The target is a PDZ domain-containing protein from a Deltaproteobacteria bacterium.

Target sequence: MEYPITPTDLRNLMSGEGGVDLERIVENGKQVAMRVVGVSPGTTAARLGARNGDTIETINDMPLSSVAEAYRIAAAVAKEPRIVIKGKRGDEPYETVLRFQA

Starting nanobody, numbered sequentially along the chain: EVQLVESGGGVVQPGGSLRLSCAASGSIDFILSAAWYRQAPGKQRELVALILGNLLTLSADSVKGRFTISRVNAKDTVYLQMNSLRPEDTALYYCYMFVILSDAVDDYWGQGTLVTVSS

All structures and effects described here come from computation, and none was measured by experiment.

## Trial 1: L55F/L58D

Both swaps sit in the binder's CDR2, where Leu55 rests against the target's Met14 and Leu22, and Leu58 only grazes its Gln31, Val67 and Ala70. Predicted affinity rises, and the pair becomes the template.

Phe55 merely skims the target, while Asp58 meets its Val67. The nanobody also settles differently: Leu47 loses contact, and Ser33, Ala35 and Leu50 close around the target's Tyr71. That repacking may explain the gain, though neither swap can be credited alone.

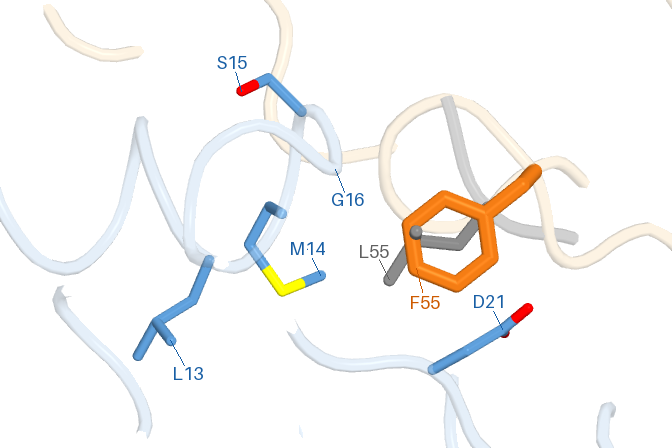
L55F near target residues 13–16 and Asp21, with the old binder laid onto the new pose, the old side chain gray, the new one orange and the target's residues blue. These views use one predicted model apiece and draw its polar contacts as dashes; the description keeps to bonds found in a majority of the models.

## Trial 2: Y96T/D106Y

In CDR3, Tyr96 brushes the target's Tyr71, and Asp106 forms a salt bridge with its Lys79. This variant is predicted to bind more weakly. Thr96 remains marginal and Tyr106 finds no lasting partner, so the lost charge pair is a plausible cause.

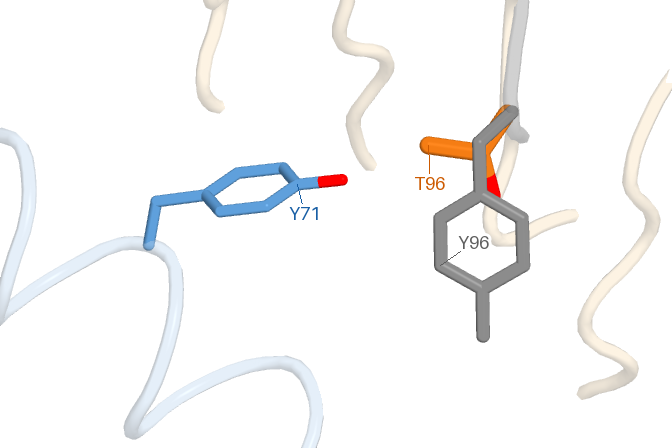
Y96T beside the target's Tyr71.

## Trial 3: L50F/G53L

CDR2's Leu50 lies against the target's helical Ala68 and Tyr71, while Gly53 just reaches its Met14. Predicted affinity falls sharply, and the complex can no longer be modelled reliably. Both swaps add bulk, so crowding is possible, but there are no dependable contacts to check.

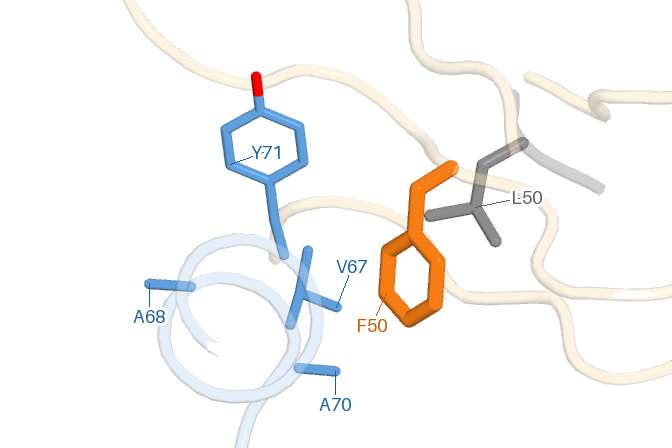
L50F with the target's Val67, Ala68, Ala70 and Tyr71.

## Trial 4: F30D/F55V

Phe30 in CDR1 covers the target's Arg11, Met14 and Ser15, and Phe55 skims the same stretch. Predicted affinity is far lower.

Asp30 gains a salt bridge to Arg11 but gives up Met14 and Ser15, and Val55 makes no consistent contact. The binder's Asn54 also loses its hydrogen bonds to the target backbone. An exposed charge pair seems a poor trade for all this.

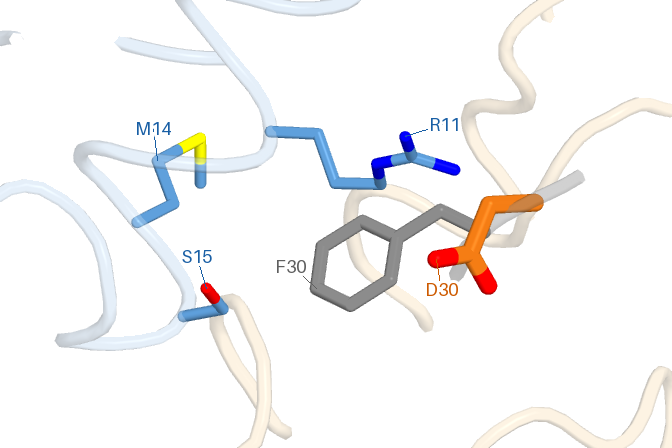
F30D with the target's Arg11, Met14 and Ser15.

## Trial 5: L32M/I100W

CDR1's Leu32 nestles against the target's Leu10 and Met14, and CDR3's Ile100 against its Pro7 and Arg11. The variant is predicted to bind much more weakly.

Met32 turns to the target's Ala74 and Trp100 to its Leu10, abandoning the original partners, and the binder's Phe98 loses the target's Ala78. Both replacements are hydrophobic, which suggests that shape matters here as well as greasiness.

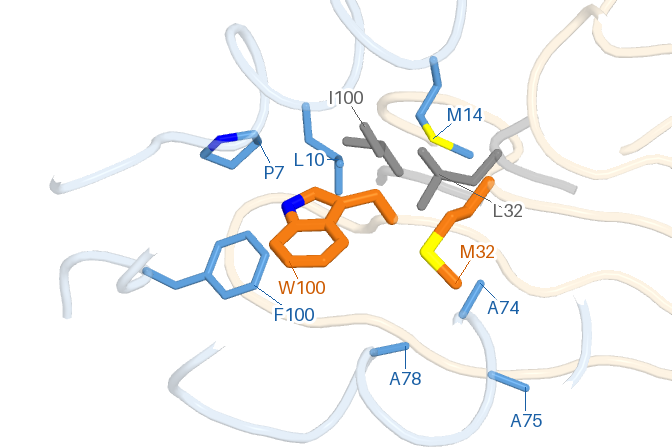
L32M and I100W among the target's Pro7, Leu10, Met14, Ala74, Ala75, Ala78 and Phe100.

## Trial 6: I51N/G53A

Within CDR2, Ile51 has no regular target partner, and Gly53 lightly touches the target's Met14. Predicted affinity falls.

Asn51 stays out of the interface. Ala53 presses on Met14, but the nanobody moves, pulling Leu32 off the target's Leu10, and Ser33 and Ala35 off its Tyr71. Position 53 may have little room for a side chain, or Ile51 may support the loop from within.

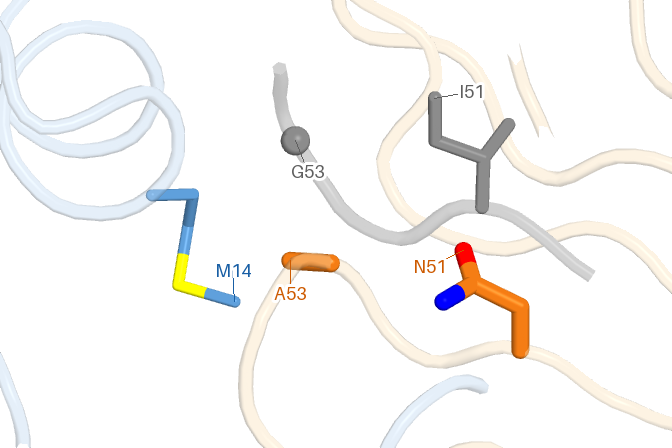
G53A and I51N, with the target's Met14.

## Trial 7: F30Q/D107A

These swaps replace Phe30, on the target's Arg11, Met14 and Ser15, and CDR3's Asp107, paired with its Lys79. The result is a steep fall in predicted affinity, with no trustworthy placement of the binder. Removing an aromatic surface and a salt bridge together may cost too much.

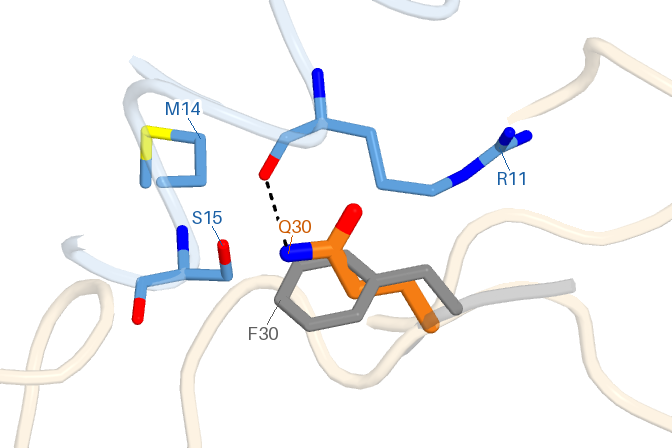
F30Q with the target's Arg11, Met14 and Ser15.

## Trial 8: L32V/A34F

In CDR1, Leu32 contacts the target's Leu10 and Met14, while Ala34 sits at the fringe of its Tyr71. Predicted affinity is much lower, and the binding arrangement is uncertain. Valine may be too short, or phenylalanine too large for an alanine's place.

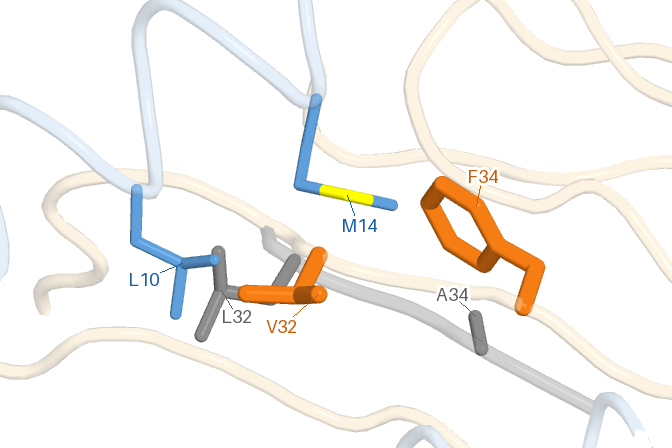
L32V and A34F, with the target's Leu10 and Met14.

## Trial 9: L52P/L56F

CDR2's Leu52 spans the target's Met14 and Ala70, and Leu56 leans on its Val67. The pair is predicted to bind more weakly.

Pro52 keeps only a faint touch on Met14, and Phe56 moves to the target's Met34. Other contacts appear, including the binder's Tyr37 against the target's Tyr71, but apparently do not make up for the losses.

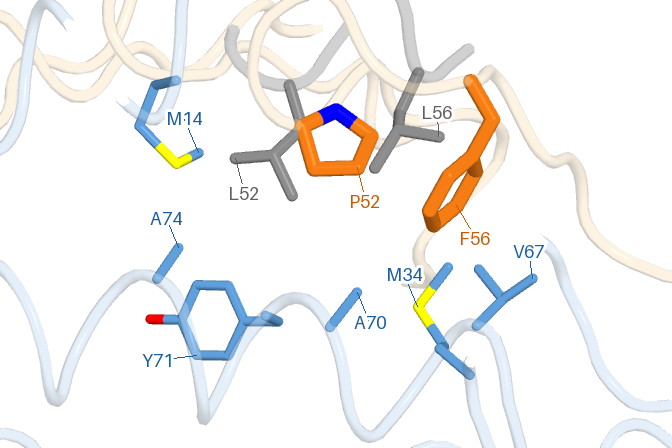
L52P and L56F with the target's Met14, Met34, Val67, Ala70, Tyr71 and Ala74.

## Trial 10: L32V/Y96L

Leu32, on the target's Leu10 and Met14, is swapped along with Tyr96, at the edge of its Tyr71. Predicted affinity falls a long way.

Val32 retains Met14 but misses Leu10. Leu96 now lies against Tyr71, while the binder loses its Ser33 contact and Asp107 salt bridge. Both designs containing Val32 fare poorly, hinting that leucine's reach matters.

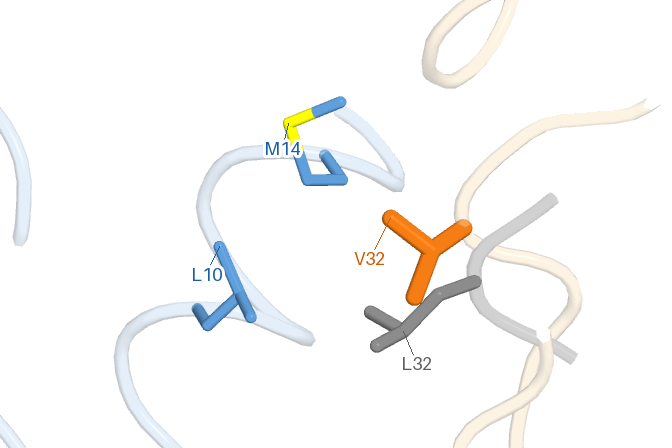
L32V with the target's Leu10 and Met14.

## Trial 11: L52V

This single swap shortens the CDR2 residue linking the target's Met14 and Ala70. Predicted affinity is lower. Val52 touches the target's Ala70 and Tyr71 but lets go of Met14, and the binder's Asp107 salt bridge disappears. Leucine probably has the length needed to contact both helices.

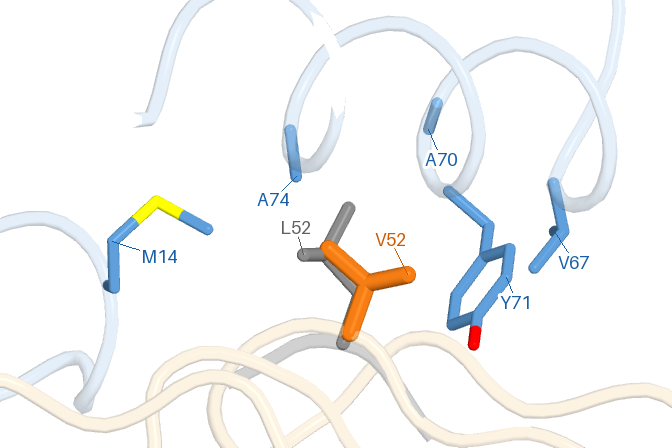
L52V among the target's Met14, Val67, Ala70, Tyr71 and Ala74.

## Trial 12: L32D/L52T

The binder's Leu32 and Leu52 share the target's Met14, also reaching its Leu10 and Ala70, respectively. The variant is predicted to bind far more weakly, and no convincing complex emerges. Burying a charge and a hydroxyl against this nonpolar patch would likely be costly.

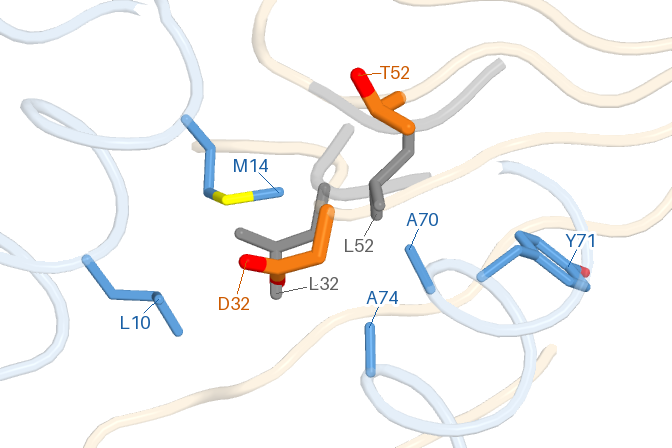
L52T and L32D, laid onto the earlier design's pose, with the target's Leu10, Met14, Ala70, Tyr71 and Ala74.

## Trial 13: F30Y/V105F

Phe30 covers the target's Arg11, Met14 and Ser15, while CDR3's Val105 only grazes its Leu10, Ala78 and Lys79. Predicted affinity rises, making this the new template.

Tyr30 keeps the ring's contacts and adds hydrogen bonds to the backbone of Met14 and Ser15. Phe105 fills the space among the target's Pro7, Leu10, Ala78 and Phe100. The binder's Tyr37 and Asp103 also gain hydrogen bonds, while Asp107 loses its salt bridge. Either swap, or both, could drive the gain.

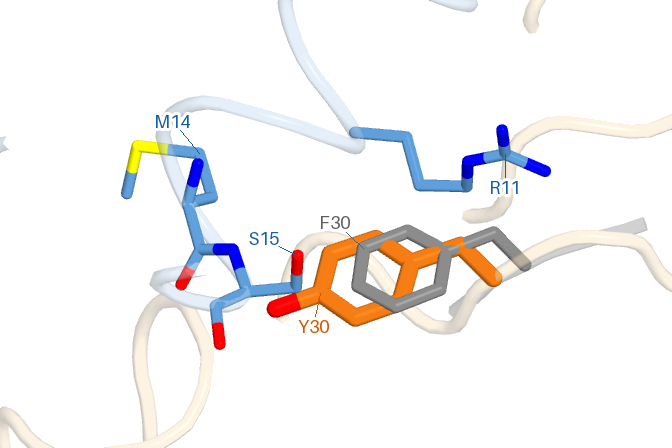
F30Y with the target's Arg11, Met14 and Ser15.

## Trial 14: F98L

CDR3's Phe98 sits against the target's helical Ala75 and Ala78. With leucine there, the nanobody is predicted to bind more tightly, and the swap joins the template.

Leu98 keeps only Ala78, and the binder's Leu52 and Asp103 shed contacts too, so the contacts do not explain the gain. Perhaps a smaller side chain fits more easily now that the binder carries Phe105.

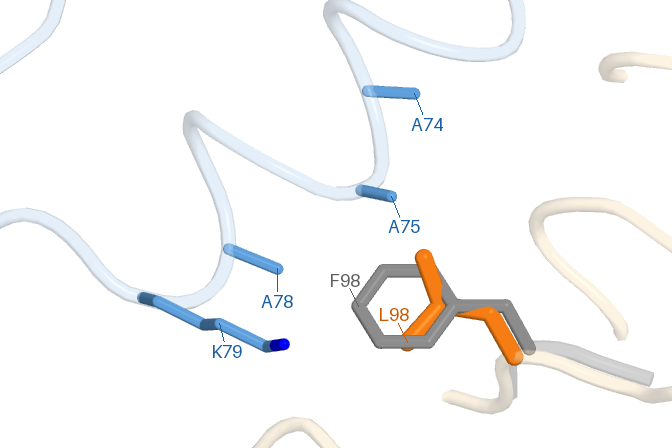
F98L with the target's Ala74, Ala75, Ala78 and Lys79.

## Trial 15: D103N/A104R

In CDR3, Asp103 hydrogen-bonds to the side chain and backbone of the target's Thr8, and Ala104 brushes its Pro7. Predicted affinity is essentially unchanged, so the template stays.

Asn103 trades those bonds for contact with Pro7, and Arg104 remains peripheral. This edge of the interface appears tolerant.

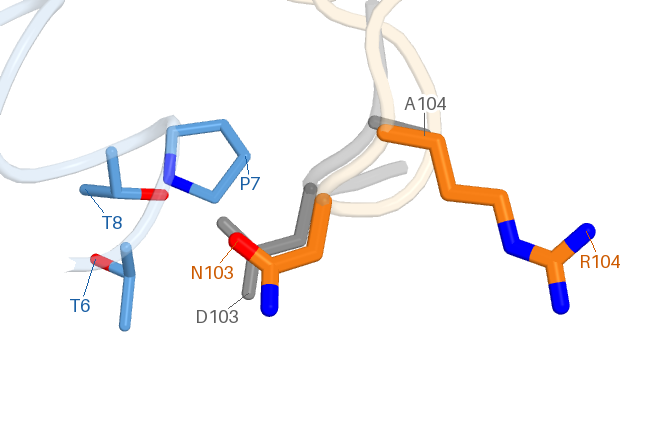
D103N and A104R with the target's Thr6, Pro7 and Thr8.

## Trial 16: N54R/D103N

CDR2's Asn54 rests on the target's Ser15 and hydrogen-bonds to the backbone there and at Met14, while Asp103 holds its Thr8. Predicted affinity falls.

Arg54 keeps the Met14 bond and gains a salt bridge to the target's Asp21, but loses the Ser15 bond. Asn103 preserves the bonds to Thr8 this time, so suspicion rests on position 54.

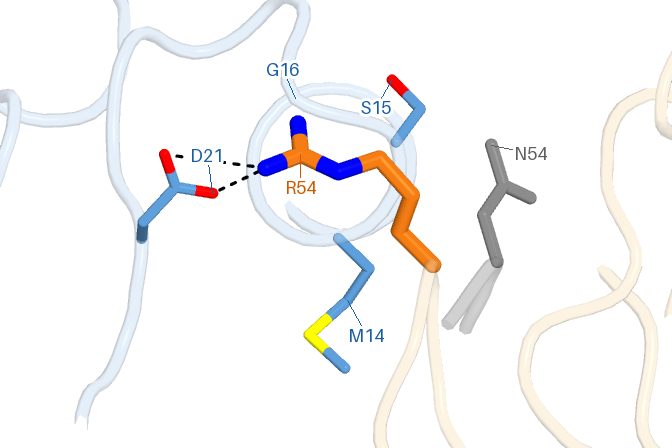
N54R with the target's Met14, Ser15, Gly16 and Asp21.

## Trial 17: N54R

Here Asn54, the partner of the target's Met14 and Ser15, is swapped alone. The nanobody is predicted to bind more weakly.

Arg54 again reaches the target's Asp21 and keeps the backbone bond to Met14, but leaves Ser15. A long, flexible side chain's salt bridge is probably worth less here than asparagine's compact fit.

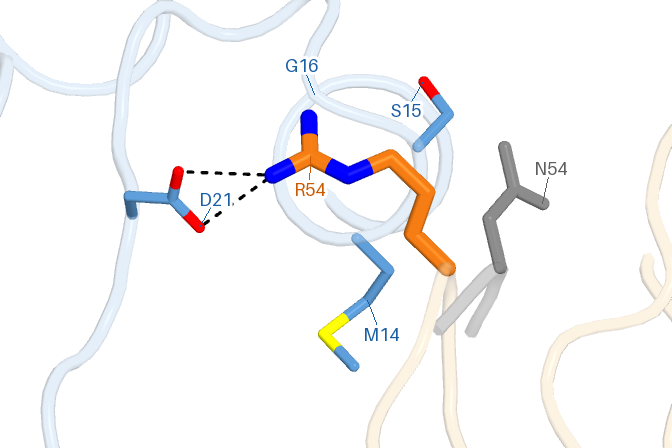
N54R alone, with the target's Met14, Ser15, Gly16 and Asp21.

## What the predictions favor

The best design is the template from trial 14, carrying F30Y/L55F/L58D/F98L/V105F. Its interface is modelled with confidence, and its predicted affinity is far higher than at the start.

Final sequence: EVQLVESGGGVVQPGGSLRLSCAASGSIDYILSAAWYRQAPGKQRELVALILGNFLTDSADSVKGRFTISRVNAKDTVYLQMNSLRPEDTALYYCYMLVILSDAFDDYWGQGTLVTVSS

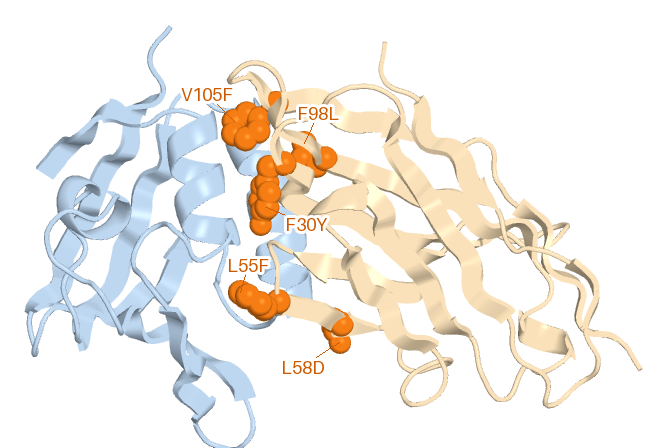
The whole final complex, with the target pale blue, the binder pale orange and the side chains that differ from the start as orange spheres.

The predictions favor well-fitted hydrophobic side chains across the target's helices. Binder Leu32 and Leu52 flank the target's Met14, Ile100 covers its Pro7 and Arg11, and Phe105 reaches toward its Leu10 and Phe100. Against the target's Ala78, leucine at binder position 98 is preferred to phenylalanine. The target's Tyr71 is enclosed by the binder's small Ser33 and Ala35, its Leu50 and a hydrogen-bonding Tyr37.

At the target's Met14 and Ser15, the predictions favor backbone hydrogen bonds from an aromatic Tyr30 and a compact Asn54. They disfavor shortened or polar replacements for binder leucines 32 and 52, loss of the ring at 30, and added bulk at 34, 50, 53 or 100, though most of that evidence comes from paired swaps. They also argue against giving up close packing or a backbone hydrogen bond for a new salt bridge.